# Side-chain replacements in a minibinder against a bacterial four-helix bundle protein

The target, a bacterial four-helix bundle protein: MTQKEFSSFKEWGETVPSFLKNSPLWKSKYYRLSMYLYDLVWKDCQNLRKDFRGKAIANQIIRSSGSICANQEEAYGRGVGTRDYIRVIRIALGEARETQGWYFRSHHLLDEKVIKHRTEVLDQVIALLVTNIQNHSNNLATK

The starting minibinder, 71 residues long: ERERQRELWREIAAFGVALLLLDDEDDDKLYAAVFNRDGTYRIEVPLPEANLTQGFSAADLEAVLAYLRSQ

Predicted structure:
Amino acid sequence: MTQKEFSSFKEWGETVPSFLKNSPLWKSKYYRLSMYLYDLVWKDCQNLRKDFRGKAIANQIIRSSGSICANQEEAYGRGVGTRDYIRVIRIALGEARETQGWYFRSHHLLDEKVIKHRTEVLDQVIALLVTNIQNHSNNLATK
Amino acid sequence: ERERQRELWREIAAFGVALLLLDDEDDDKLYAAVFNRDGTYRIEVPLPEANLTQGFSAADLEAVLAYLRSQ
Repeated sequence: MTQKEFSSFKEWGETVPSFLKNSPLWKSKYYRLSMYLYDLVWKDCQNLRKDFRGKAIANQIIRSSGSICANQEEAYGRGVGTRDYIRVIRIALGEARETQGWYFRSHHLLDEKVIKHRTEVLDQVIALLVTNIQNHSNNLATK
Repeated sequence: ERERQRELWREIAAFGVALLLLDDEDDDKLYAAVFNRDGTYRIEVPLPEANLTQGFSAADLEAVLAYLRSQ
């Protein structure tokens, strides 16, 4: 329940329980960044929920940001290198782009520096997911 | 160069494996996690070029092939 305070991605990583770090999925930077982003969204929703319009955004951004993580987990479970893997990773990519949209719509309630930071984290997630999709598309195309 | 990469991908595919580009949380070292077709983990192969955003280079794919052939 109580989460240790963190001020950076590196510090956040140090707060994560070791049992979550046992699989190759954790060794994917885009997964760790997505999990970091979710914890940032969790904190941001405390401010968003104070206004009825912000509460509507909070409901959507919790769902979309959580889906970035969950679709990566689902893709991994379906099997790296399959067409199902790529299909589900593309869903995670779409959720990352949607989450940026919800952060842009949050500018009336969240500080600009917060929105800029979260957008930059999402930019990294998006870039790495695109590369992951390209790698697997190359592998599948040669079969 | 593209033609070389396509040839290397074909050779890797012939082993019936898939690759995931991974990193070490604590440093910049990169490796390929090698999975069998059924999704089961097989091995990690260290990679000579460190670039998460560019993906696998030809040298990286050659390193994976060298390992696979040695088995």

The site on the target includes a basic stretch (K21, K27, K29, R32), a patch around Y76 and V80, and a helical face running from Q124 to L140. The binder meets it with its first helix, its strands and several loop residues.

All structures and outcomes here come from computational prediction, so real binding may differ. Each candidate is built on the current lead, which at first is the starting design.

## Candidate 1: L20T

Binder L20, in the first strand, rests against target V80. Threonine here is predicted to diminish binding. It only grazes target S28, Y30, V80 and H136, and binder A18 loses its own contact with V80. The smaller, more polar side chain probably covers this nonpolar spot less well.

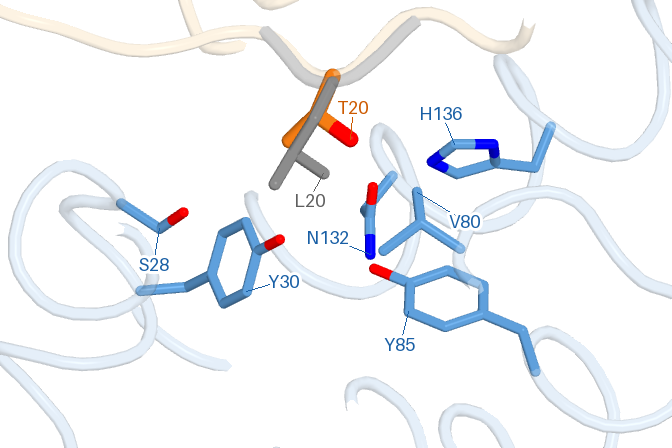
L20T, with the old side chain in gray, the new one in orange and target residues including Y30, V80 and H136 in blue. Here and below, any dashes link polar atoms that lie close in one sampled model; the discussion ignores those that don't recur across predictions.

## Candidate 2: L52E

Binder loop residue L52 lies against target K29. The replacement is predicted to diminish binding, even though glutamate forms a salt bridge with K29 and reaches target L128, while binder E25 gains a salt bridge with target R32. These pairings may not repay the cost of partly burying a charge.

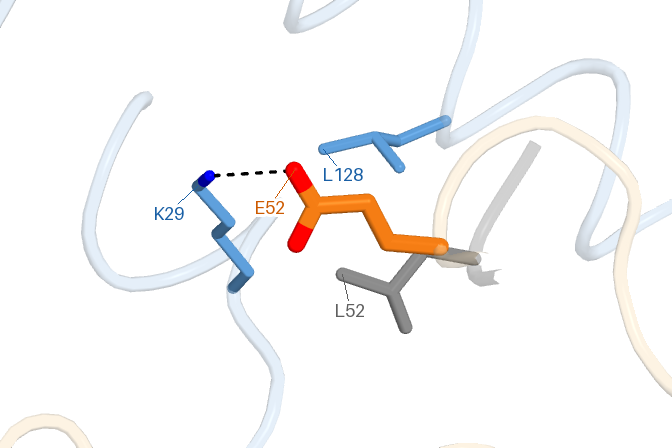
L52E beside target K29 and L128.

## Candidate 3: L19V

In the first strand, binder L19 hydrogen-bonds through its backbone to target H136. Predicted binding diminishes with valine. The bond disappears, leaving only a faint contact with H136. Valine has the same backbone groups, so leucine's shape may help position the strand.

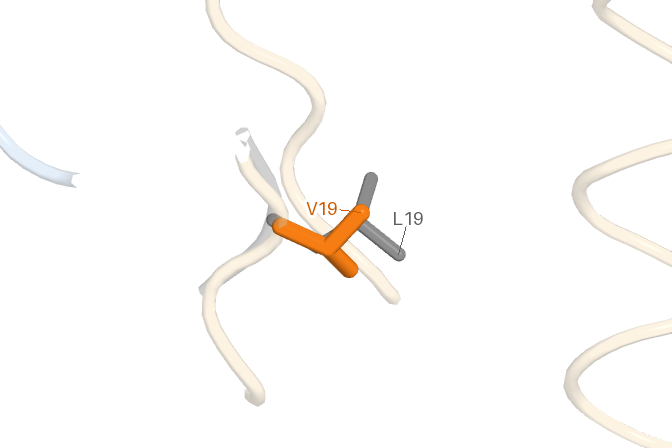
L19V, with no target residue near enough to be drawn.

## Candidate 4: A18Y

Binder A18, on the same strand, touches target V80. Tyrosine is expected to diminish binding. It trades V80 for target G81, N139, L140 and K143, hydrogen-bonding to the last, and the backbone bond of binder L19 moves from target H136 to N139. The bulky ring seems to displace the strand.

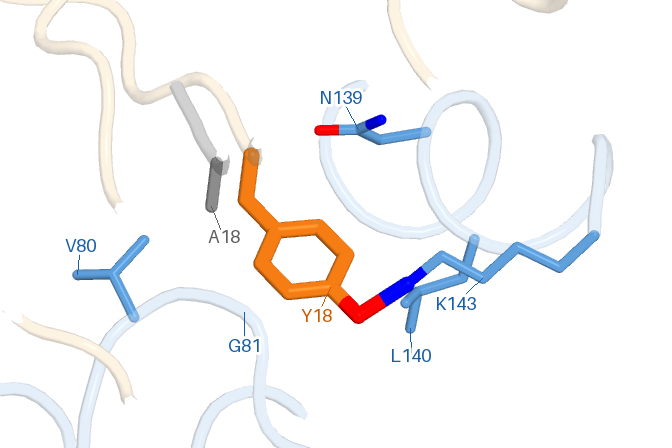
A18Y with target V80, G81, N139, L140 and K143.

## Candidate 5: T53Y

Binder loop residue T53 makes a backbone hydrogen bond to target T131. This replacement is predicted to boost binding and becomes the current lead. Tyrosine keeps that bond, lies across target A127 and L128, and hydrogen-bonds to Q124. Its long reach along the helix plausibly outweighs a lost contact between binder Y41 and target P24.

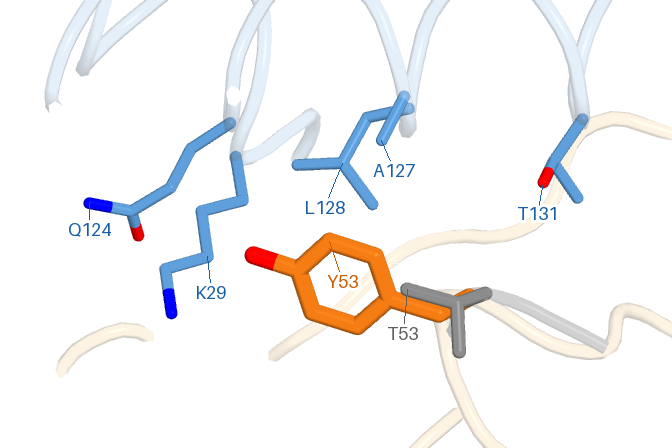
T53Y with target Q124, A127, L128 and T131.

## Candidate 6: L20T

With Y53 in place, binder L20 still contacts target V80. Threonine is again predicted to diminish binding. This time it hydrogen-bonds to target H136, which apparently does not make up for losing leucine's nonpolar contact.

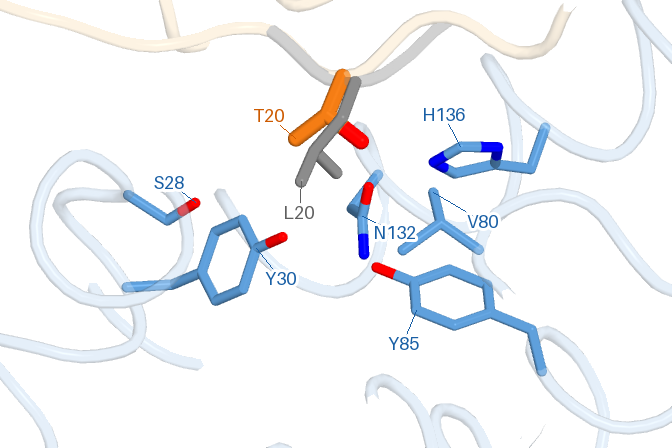
L20T among target residues including V80, Y85 and H136.

## Candidate 7: L20T+A33Q

Binder L20 sits against target V80, while A33, in the second strand, has no consistent target contact. Together the replacements diminish computed binding. T20 bonds to target H136, Q33 finds no lasting partner, and binder A18 leaves V80, although binder W9 gains target N135. Poorer coverage of V80 would fit the earlier L20T results, but the effect of A33Q alone is unknown.

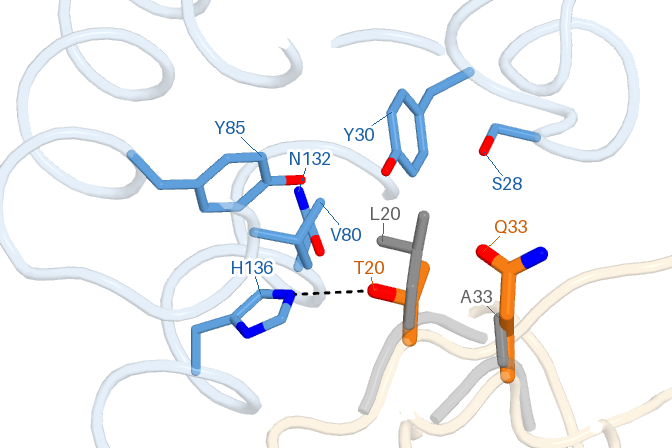
L20T+A33Q, with target residues including Y30, V80 and H136.

## Candidate 8: L22I+Q54A

Binder L22, in the first strand, leans on target K27, and loop residue Q54 only brushes target T131. The pair is predicted to boost binding, so both replacements join Y53 in the current lead.

I22 and A54 keep much the same contacts as their predecessors. Elsewhere, binder F35 and Y41 gain contact with target P24, while binder L20 loses target V80 and binder D23 loses its bond to the target K29 backbone. These mixed shifts do not clearly explain the gain, and neither replacement can be credited alone.

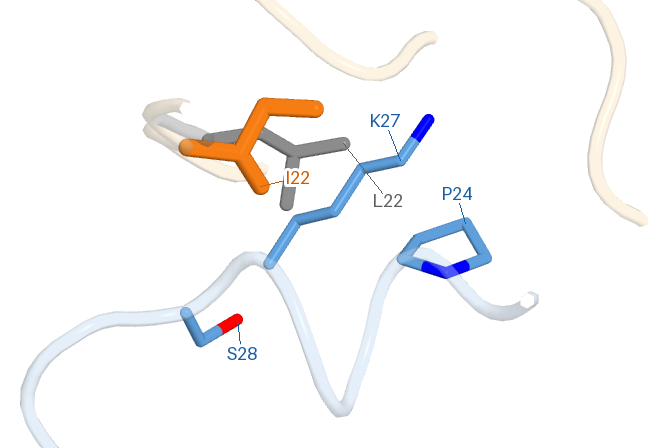
L22I beside target P24, K27 and S28.

## Candidate 9: E44N

Binder E44, in the third strand, forms a salt bridge with target K27. Asparagine leaves predicted binding about unchanged and is not carried forward. It hardly reaches K27, suggesting that the bridge contributes little, as is common for ion pairs exposed to water.

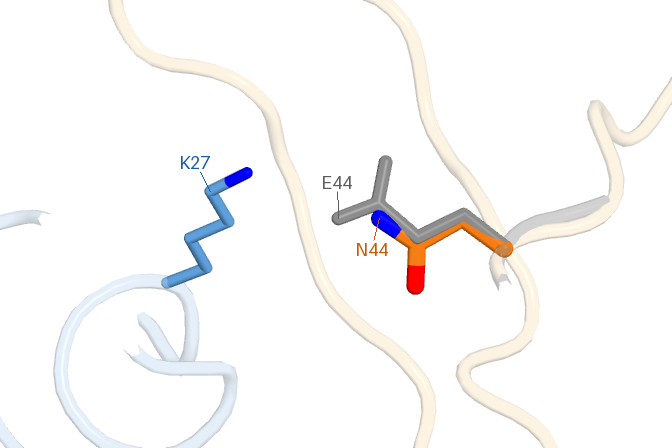
E44N near target K27.

## Candidate 10: W9R

From the binder's first helix, W9 lies against target N138 and N139. Arginine is predicted to diminish binding. It gives up those contacts for a hydrogen bond to the target N135 backbone, while binder D23 regains its bond to target K29. A broad ring probably covers this helical surface better than a flexible, charged chain.

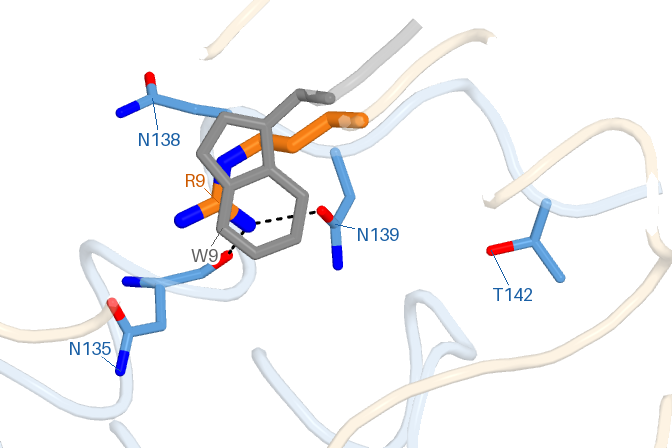
W9R with target N135, N138, N139 and T142.

## Candidate 11: V17N+L52K

Binder V17, in the first strand, skims target N139, and binder L52 contacts target K29. This combination is predicted to diminish binding greatly. N17 remains marginal, while K52 touches target K29 and L128, bringing like charges together. Repulsion is a plausible cause, but asparagine could also destabilize the strand, and the effects cannot be separated.

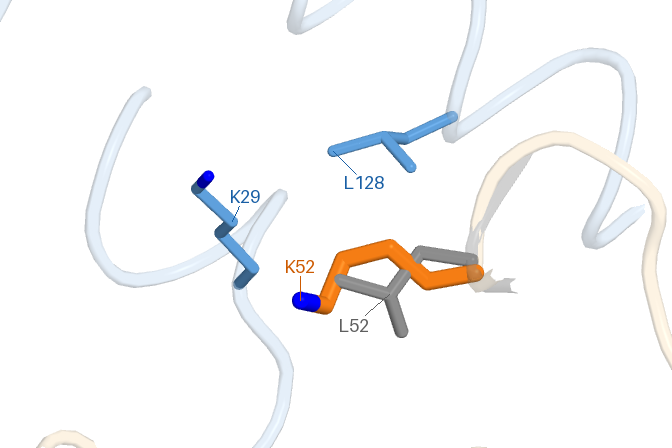
L52K beside target K29 and L128.

## Candidate 12: L19H

In the current lead, the backbone of binder L19 bonds to target H136. Histidine sharply diminishes predicted binding. The binder can no longer be placed reliably, so there are no new contacts to interpret. Together with L19V, this suggests a need for leucine's particular shape and nonpolar character.

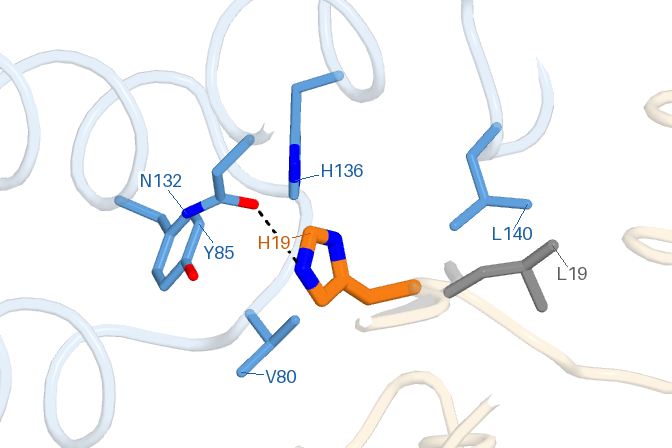
L19H with target V80, Y85, N132, H136 and L140.

## Candidate 13: G55Y

Binder loop residue G55 makes only glancing contact with target T131 and N135. Tyrosine is expected to diminish binding severely. Its ring meets target T131 and Q134, but binder Y53 loses its hydrogen bonds to target Q124 and T131. Glycine's small size or backbone freedom likely lets this loop seat properly.

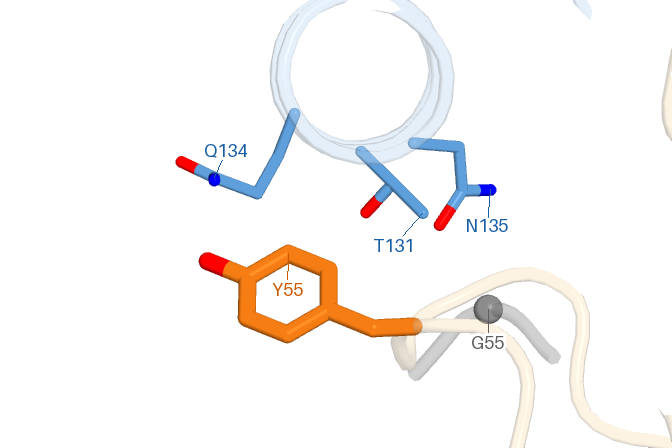
G55Y with target T131, Q134 and N135.

## Candidate 14: E25R+E44F

Binder loop residue E25 forms a salt bridge with target K21, hydrogen-bonds to W26 and touches R32, while binder E44 pairs with target K27. Replacing both is predicted to diminish binding greatly. R25 loses those partners and scarcely reaches K27, while F44 rests on target P24 and K27.

Since E44N is tolerated, charge reversal at position 25 beside a basic surface is the likelier cause, although a penalty from F44 cannot be excluded.

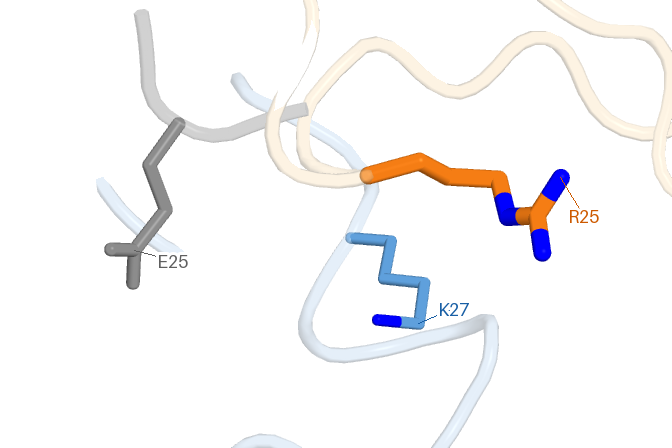
E25R near target K27, with the old binder laid onto the new pose.

## Candidate 15: F35Y

Binder F35, in the second strand, contacts target P24, Y76 and V80. Tyrosine is predicted to boost binding and enters the current lead. It stays against Y76 and V80 and adds a hydrogen bond to Y76, though it and binder Y41 both leave P24. Binder D23 also regains its bond to target K29, and binder E25 settles against target W26. The benefit probably comes from adding a polar bond while preserving the ring.

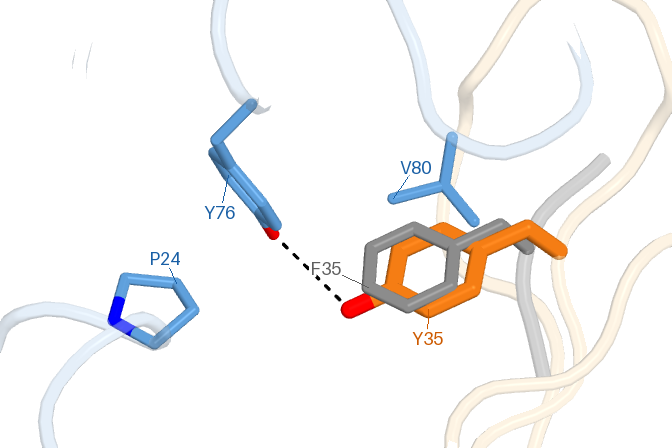
F35Y with target P24, Y76 and V80.

## Candidate 16: Y53P

Binder Y53 covers target A127 and L128 and hydrogen-bonds to Q124 and, through its backbone, T131. With proline, predicted binding diminishes steeply. The Q124 bond is lost while the other local contacts survive, and binder E25 switches its salt bridge from target K21 to R32. Like threonine, proline lacks tyrosine's reach, and its rigidity may also strain the loop.

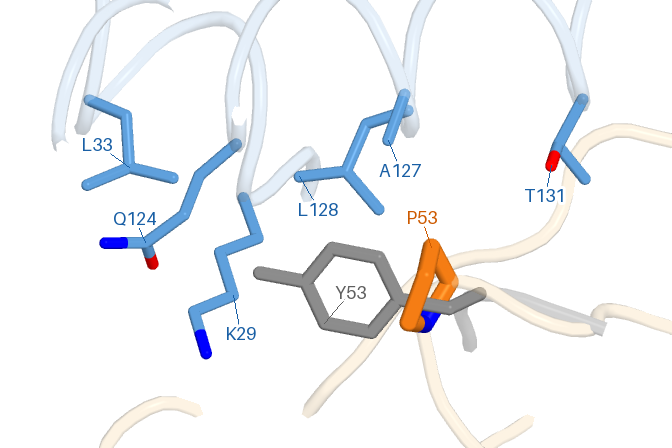
Y53P with target residues including Q124, A127, L128 and T131.

## The final design: L22I+F35Y+T53Y+Q54A

Candidate 15 is the best overall. Its interface is modelled with confidence, and its accumulated replacements are predicted to boost binding greatly over the starting design.

Final sequence: ERERQRELWREIAAFGVALLLIDDEDDDKLYAAVYNRDGTYRIEVPLPEANLYAGFSAADLEAVLAYLRSQ

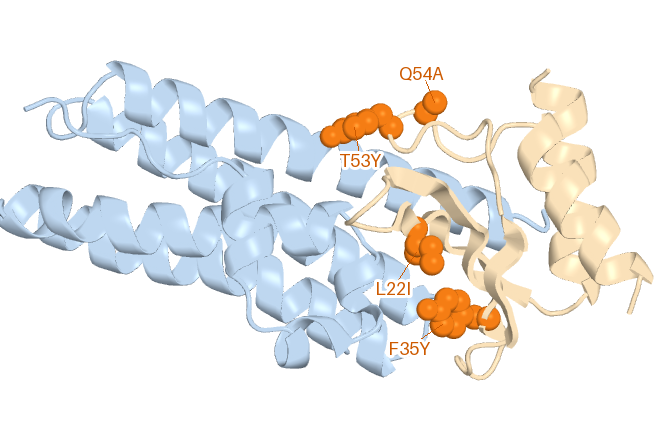
The final complex, with the target in pale blue, the binder in pale orange and side chains that differ from the start as orange spheres.

## What this target wants from a binder

The predictions favor tyrosine at binder positions 35 and 53, where a ring covers target surface and a hydroxyl can reach target Y76 or Q124, respectively. They also favor tryptophan at binder position 9 against the target's asparagine-rich helix, and leucine at 19, 20 and 52. Binder I22 and A54 are supported only as a pair.

Facing the target's basic stretch, the favored design keeps acidic D23 and E25, although D23 is never varied. The salt bridge from binder E44 appears dispensable.

On the binder, the predictions argue against bulky rings at 18 and 55, valine or histidine at 19, threonine at 20, proline at 53, arginine at 9 and glutamate at 52. Positive charge at 25 or 52 also looks unfavorable, though that evidence comes from paired replacements. Across these candidates, a new hydrogen bond or salt bridge tends to help predicted binding only when the side chain also preserves the fit already there.